The target is an AfsR/SARP family transcriptional regulator from an unclassified Streptomyces, possibly a single domain of it.

Target sequence: MEHEESLRFEILGPLRATLGPSELDLGFPQQRALLALLLVRAGRPVPAGEIVAVLSSEGAAPSAMNVVRRYVGSLRRLLEPGLPPRAPGRRLSRGADGYRLEAAEDEVDSAQIQGSDQAGQA

Starting nanobody, numbered sequentially along the chain: QVQLQESGGGLVQAGGSLRLSCAASGYTRSILFMGWYRQAPGKEREFVAAILTAGRIKYADSVKGRFTISRDNAKNTVYLQMNSLKPEDTAVYYCAALVVLIELVYYWGQGTQVTVSS

This is the structural model for those sequences.
Amino acid sequence: MEHEESLRFEILGPLRATLGPSELDLGFPQQRALLALLLVRAGRPVPAGEIVAVLSSEGAAPSAMNVVRRYVGSLRRLLEPGLPPRAPGRRLSRGADGYRLEAAEDEVDSAQIQGSDQAGQA
Amino acid sequence: QVQLQESGGGLVQAGGSLRLSCAASGYTRSILFMGWYRQAPGKEREFVAAILTAGRIKYADSVKGRFTISRDNAKNTVYLQMNSLKPEDTAVYYCAALVVLIELVYYWGQGTQVTVSS
């Protein structure tokens, strides 16, 4: 309300996220892969086991869930910078069926894609 | 890992229709989504259509209303039905898959030529 929180994602080209005028540093490759998986599934939970299987395709380590929780925490801090520690995320939440990213259709690869000039995406 | 095989390109008259297919094989469980891109002579590759998991579909403005992307999950195949084709649609059409193999990787098919004559 008093803060502008226009969050936008691009996944149909290089993965990008912007909050207002600022492009977010999405971090290490596995964290970027987690974000992409959640974006593709936006609005629906992704089971934690599926996240582990995708991100750790070579044999799941016993600590794999700790790694997933760490990446989720990092993404929350990037996407929801005013969120108190350990507060449930409004964008990125955990439920009984896994982790869910809330992103509206107009926040993901929005209608600004046009062919007049290459944006360097895709 | 992942292989993409396109088919269905060809020569067609303006106003005609064509249907492209892209079959994915290999480690298809790692595919996040599949889509179509195209590259006309002298131009950069541009997005055409994609179908994300759970039925979310995106189209480039230039093809919206004329092209339809669909998926056969049992065959790991996506289709692009192209109607009301225009000479401007002439391009090499590439199937693409965004894949997670520890990190994000785009896989591309070899491309299939679509030529729309006036």

All structures and binding outcomes here are computed predictions, not measurements.

Do L32A and I102M together reduce the nanobody's predicted affinity? Yes, they do, so the starting design remains the parent, the best version so far. In CDR1, Leu32 rests against the target's Ala36 and Leu37, whereas alanine contacts Val40 instead. In CDR3, Met102 trades the target's Gln30 for Ser56, Ser57 and a backbone hydrogen bond with Val54. The lost leucine packing may outweigh these gains, but the paired mutations cannot be separated.

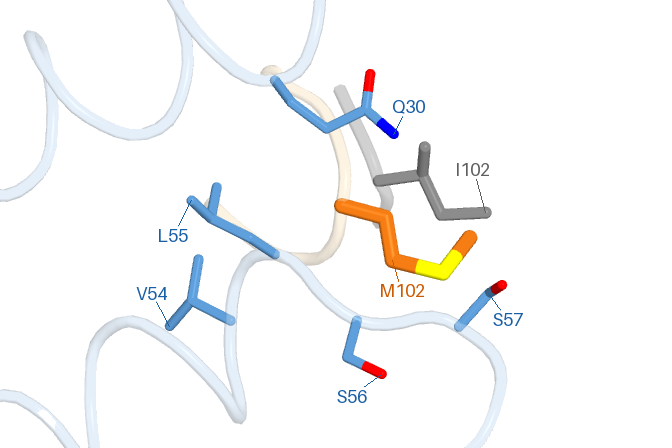
I102M beside target Gln30 and Val54 to Ser57, with the old side chain gray, the new one orange and target residues blue. Only one of the repeated predictions is pictured each time, with dashes for its possible hydrogen bonds; a bond that most other predictions lack is treated as absent in the text.

Is predicted binding lower or higher after L32F and A50Y? Much lower, and the model cannot place the nanobody reliably. Leu32 sat against the target's Ala36 and Leu37, while Ala50 in CDR2 only grazed its Leu12. Either aromatic ring could be too bulky.

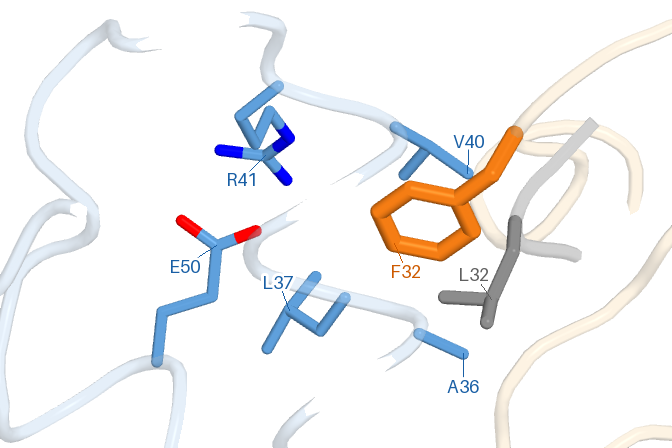
L32F near target Ala36, Leu37, Val40, Arg41 and Glu50.

Does the L104K variant outperform the parent in predicted binding? No, it falls far short, with no dependable binding geometry. Leu104 in CDR3 lies on the target's Leu15, Ala33 and Ala36. Lysine probably pays heavily for bringing a charge into this nonpolar patch.

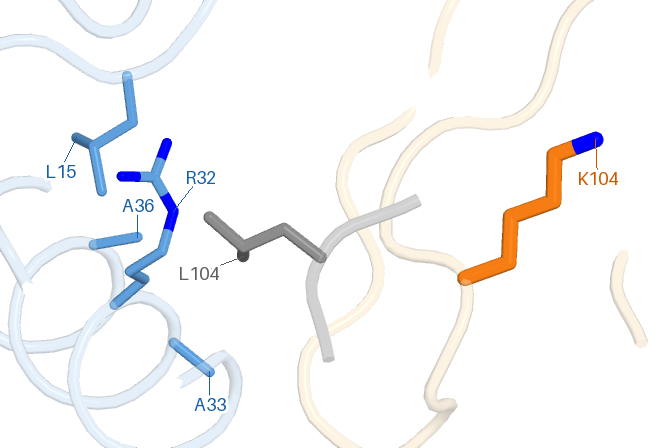
L104K laid onto the parent's pose, near target Leu15, Arg32, Ala33 and Ala36.

Is modelled complex formation favoured or disfavoured by A54R with L104W? Strongly disfavoured, and again no convincing complex emerges. Ala54 in CDR2 had no stable contact to lose. Tryptophan may overfill the site Leu104 occupied, though the arginine could also contribute.

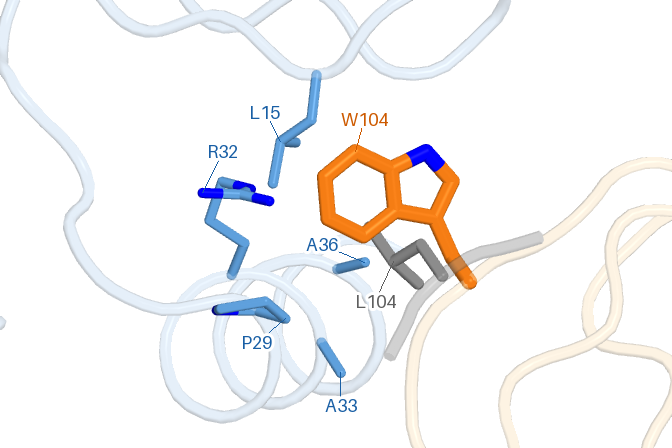
L104W near target Leu15, Pro29, Arg32, Ala33 and Ala36.

Does A54T reduce predicted affinity? No, it raises it, and this variant becomes the parent. Where alanine made no lasting contact, Thr54 packs against the target's Val40 and Arg41, suggesting that a small branched side chain closes a gap. The binder's Leu32 also reaches Val40, although its Phe33 lets go of that residue.

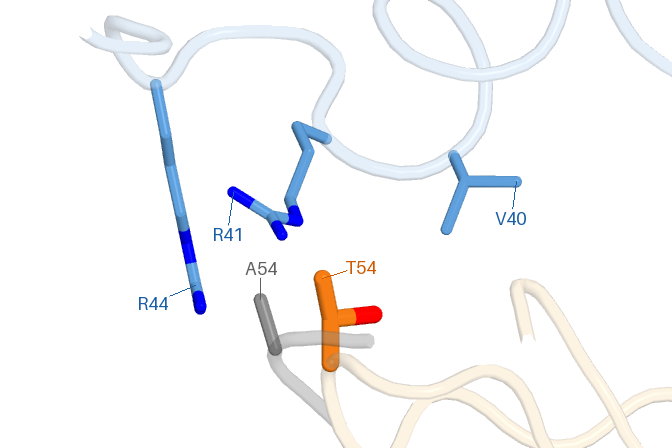
A54T beside target Val40, Arg41 and Arg44.

Is binding expected to be lower or higher after L104F and Y106M? Much lower. Leu104 now touches the target's Leu15, Arg32, Ala33 and Ala36, and phenylalanine keeps only Leu15 and Ala36. Further along CDR3, Tyr106 hydrogen bonds to the backbone of target Ile11 and Gly13, which methionine merely brushes. Either loss could matter.

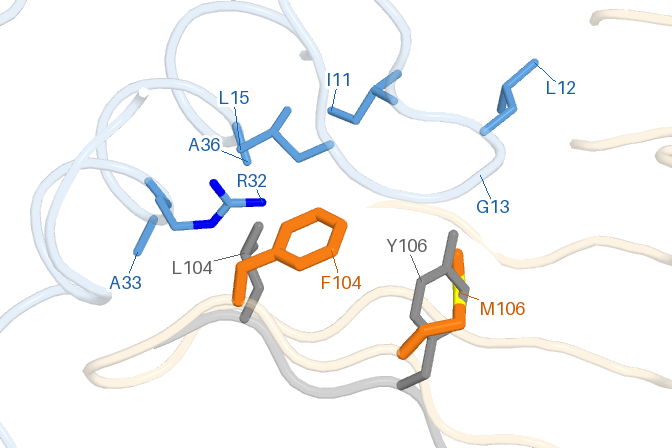
L104F and Y106M near target Ile11 to Gly13, Leu15, Arg32, Ala33 and Ala36.

Does the variant with R56Q and E103V outperform the parent? No, they are predicted to bind about equally well, and the parent stays. Position 56 in CDR2 only skims the target with either side chain. In CDR3, valine leans on the target's Pro29 just as glutamate did, so neither charge seems essential here.

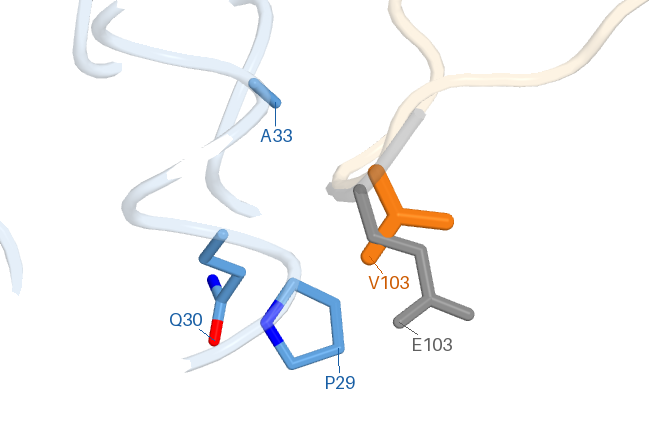
E103V near target Pro29, Gln30 and Ala33.

Is complex formation favoured or disfavoured by L32R? Strongly disfavoured, in the prediction. Arginine keeps the target's Val40 and forms a salt bridge with its Glu50, but gives up leucine's packing on Ala36 and Leu37. The new charge pair apparently cannot replace that hydrophobic fit.

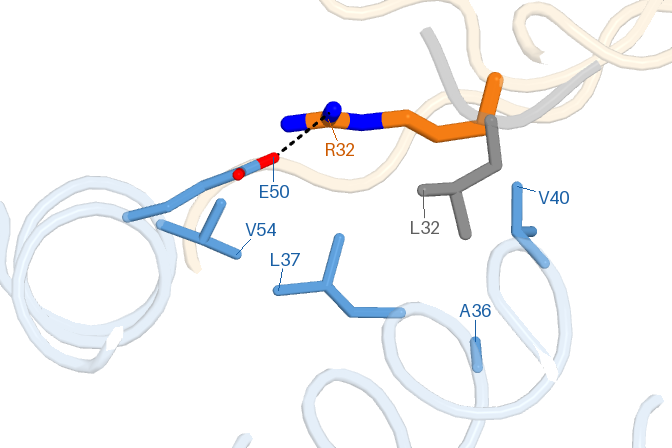
L32R near target Ala36, Leu37, Val40, Glu50 and Val54.

Do Y27W and V100N reduce predicted affinity? Yes, sharply, leaving the nanobody's placement uncertain. Tyr27 in CDR1 had no regular contact, while Val100 in CDR3 packed against the target's Val54. A polar amide at that greasy contact is the likelier cause, though it is not tested alone.

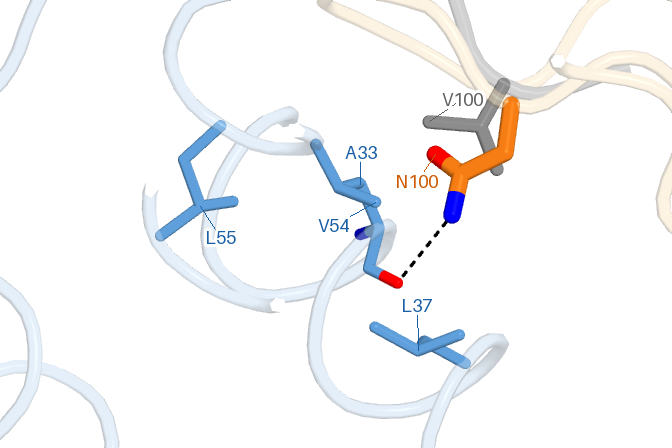
V100N near target Ala33, Leu37, Val54 and Leu55.

Is modelled binding lower or higher after T54Q? Lower. Glutamine loses threonine's hold on the target's Val40 and Arg41 and finds no consistent partner. Hydrogen bonds gained by the binder's Arg56 and Lys58 do not make up the difference. Compact shape seems more useful here than extra reach.

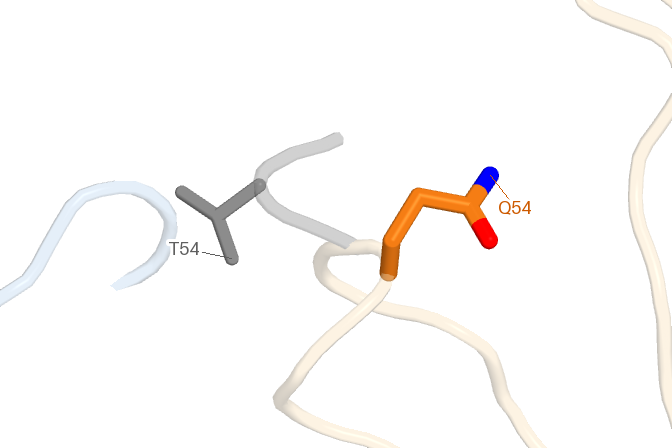
T54Q, with the parent laid onto the new pose and no target residue near enough to draw.

Does the L32M variant beat the parent in predicted binding? No, it does far worse. Methionine is hydrophobic too, yet it retains only the target's Val40 and loses Ala36 and Leu37. This suggests that leucine's branched shape matters as well as its greasiness.

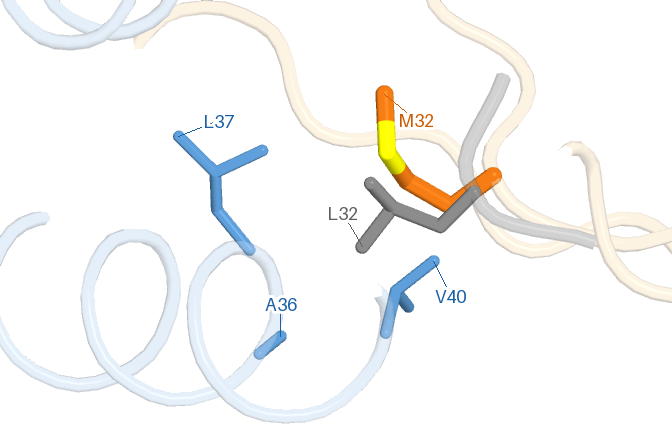
L32M beside target Ala36, Leu37 and Val40.

Do E103L and L104Q favour or disfavour the predicted complex? They strongly disfavour it, and no trustworthy pose is found. Position 103, against the target's Pro29, tolerated valine earlier. Suspicion therefore falls on Gln104, which would bring a polar group to the patch around target Leu15 and Ala36.

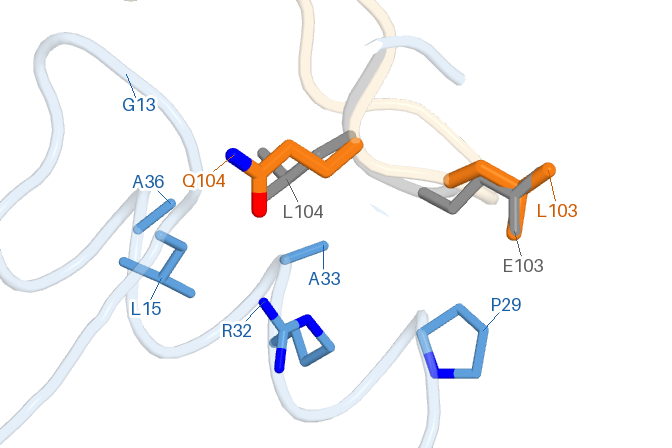
L104Q and E103L near target Gly13, Leu15, Pro29, Arg32, Ala33 and Ala36.

Do S30Q and L98E reduce the expected affinity? Yes, they do. Gln30 in CDR1 packs on the target's Val54, which serine hardly reached. But Glu98 in CDR3 nearly loses leucine's contact with target Ile11, and the binder's Phe33 loses that residue too. A carboxylate is plausibly a poor neighbour for isoleucine.

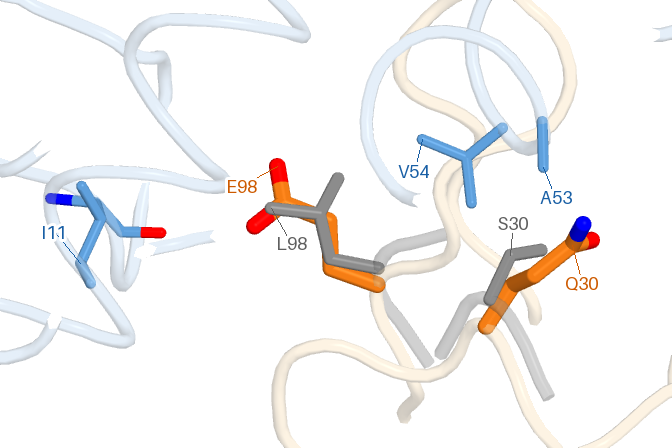
S30Q and L98E near target Ile11, Ala53 and Val54.

Is predicted binding lower or higher after L32G? Much lower. With no side chain, position 32 leaves the target's Ala36 and Leu37 and scarcely meets Val40. The binder's Val100 picks up Ala36 and Leu37 but releases target Val54, so it seems unable to cover both sites.

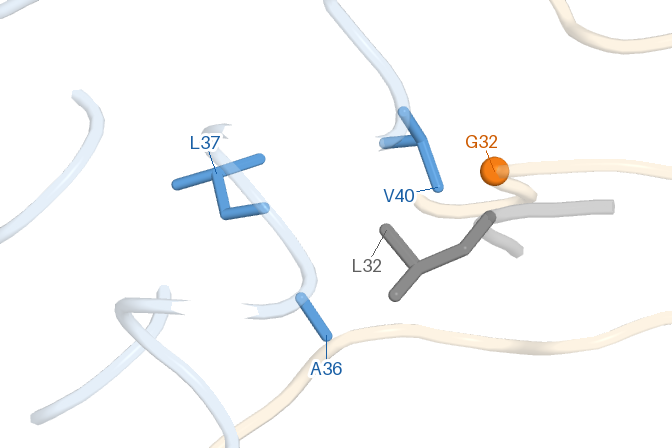
L32G beside target Ala36, Leu37 and Val40.

Does the variant with E103W and L104M outperform the parent? No, it is predicted to bind less well. Trp103 still meets the target's Pro29, and Met104 keeps all of leucine's partners, so their own contacts do not explain the drop. Elsewhere, the binder's Ile102 loses target Gln30 and Leu55, hinting at a disturbed loop.

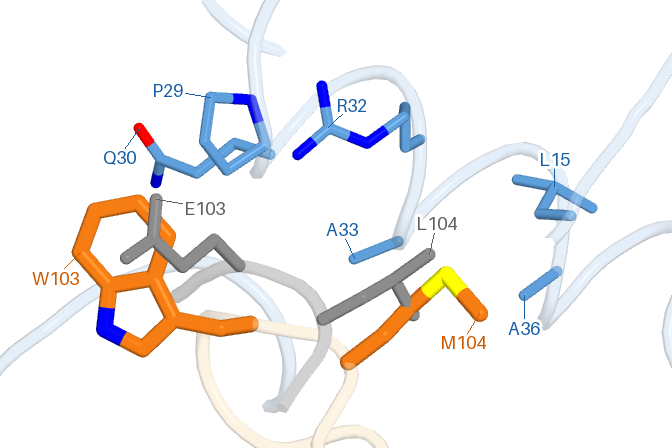
L104M and E103W near target Leu15, Pro29, Gln30, Arg32, Ala33 and Ala36.

Is modelled complex formation favoured or disfavoured by F33Q with Y59T? Strongly disfavoured. Gln33 exchanges phenylalanine's packing on the target's Ile11 and Leu12 for backbone hydrogen bonds to Ile11 and Gly13. The nanobody shifts, and its framework Tyr37 loses a hydrogen bond to Leu12. Position 59 in CDR2 has no persistent contact either way, making the missing ring the likelier explanation.

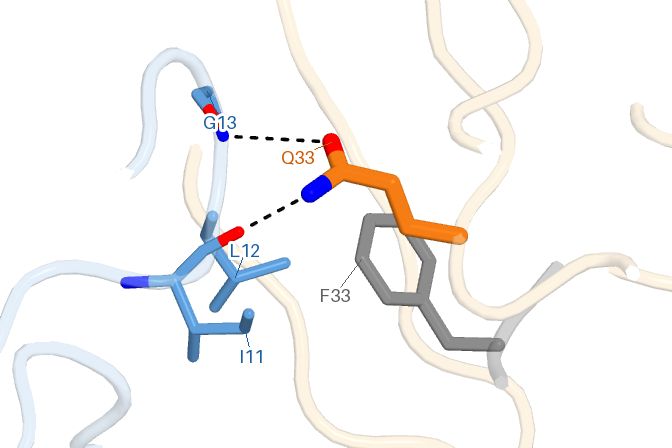
F33Q beside target Ile11, Leu12 and Gly13.

Do V100I and Y106R reduce predicted affinity? No, they raise it, and both pass into the new parent. Ile100 keeps the target's Val54 and, being slightly longer, also reaches Ala33. Arg106 preserves tyrosine's hydrogen bonds to the backbone of target Ile11 and Gly13 and adds Leu12, a natural role for a guanidinium group. Either mutation, or both, could be responsible.

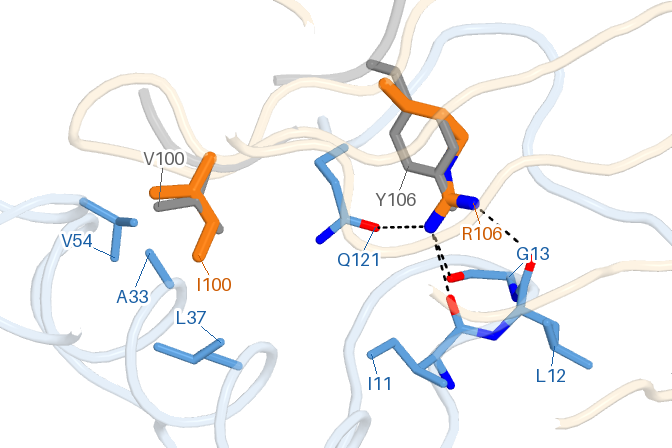
Y106R and V100I near target Ile11 to Gly13, Ala33, Leu37, Val54 and Gln121.

Is predicted binding lower or higher after I102G and R106W? Higher, and both are kept. Gly102 gives up packing on the target's Gln30, Leu55 and Ser56 but forms a backbone hydrogen bond with its Val54. Trp106 replaces arginine's hydrogen bonds with packing on target Leu12 and Gly13. Glycine's flexibility and tryptophan's broad face may each help, but this step cannot divide the credit.

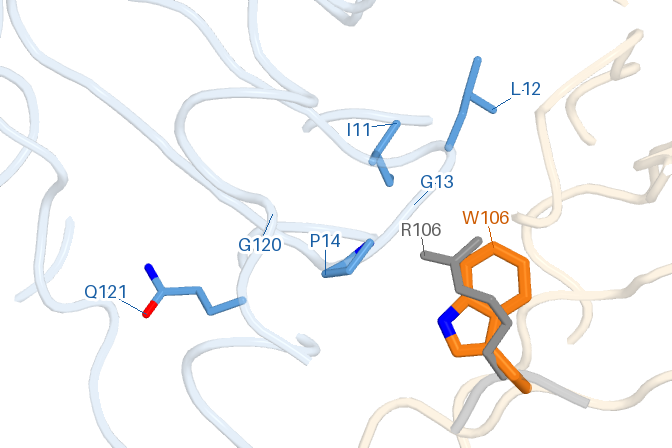
R106W near target Ile11 to Pro14, Gly120 and Gln121.

The best design overall carries A54T, V100I, I102G and Y106W. It is predicted to bind far better than the start, with a confidently modelled interface.

Final sequence: QVQLQESGGGLVQAGGSLRLSCAASGYTRSILFMGWYRQAPGKEREFVAAILTTGRIKYADSVKGRFTISRDNAKNTVYLQMNSLKPEDTAVYYCAALVILGELVWYWGQGTQVTVSS

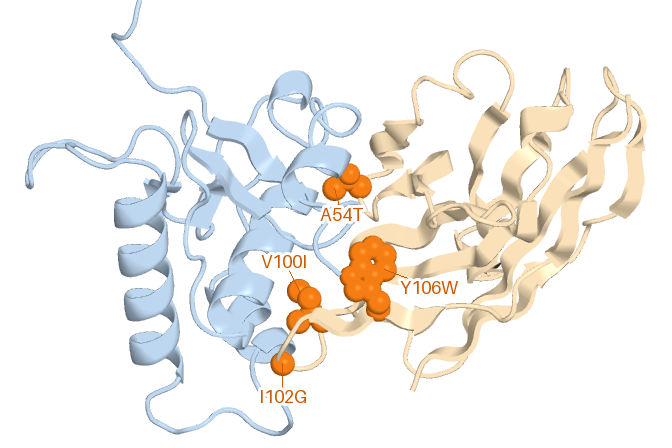
The final complex, with the target pale blue, the nanobody pale orange and side chains that differ from the start as orange spheres.

For this target, the predictions favour well-fitted hydrophobic side chains against its helices. The binder's Leu32 covers target Ala36, Leu37 and Val40, and its Leu104 covers Leu15, Arg32, Ala33 and Ala36. Every variant replacing either leucine fares worse, although most changes at 104 come with another mutation. Ile100 extends this surface across target Ala33, Leu37 and Val54, and compact Thr54 suits Val40 and Arg41.

Along the target's Ile11 to Gly13 loop, the favoured design uses aromatic packing from Phe33, Phe47 and Trp106, with arginine also workable at 106. Backbone hydrogen bonds complete the fit: Tyr37 to target Leu12, Lys58 to Val108 and Gly102 to Val54. The binder's Arg56 ends up in a salt bridge with target Glu105, though positions 56 and 103 tolerated change earlier. The predictions argue against a long side chain at 54, and against charged or polar residues at 32, 104 and probably 33, 98 and 100, even when they offer a new salt bridge or hydrogen bond.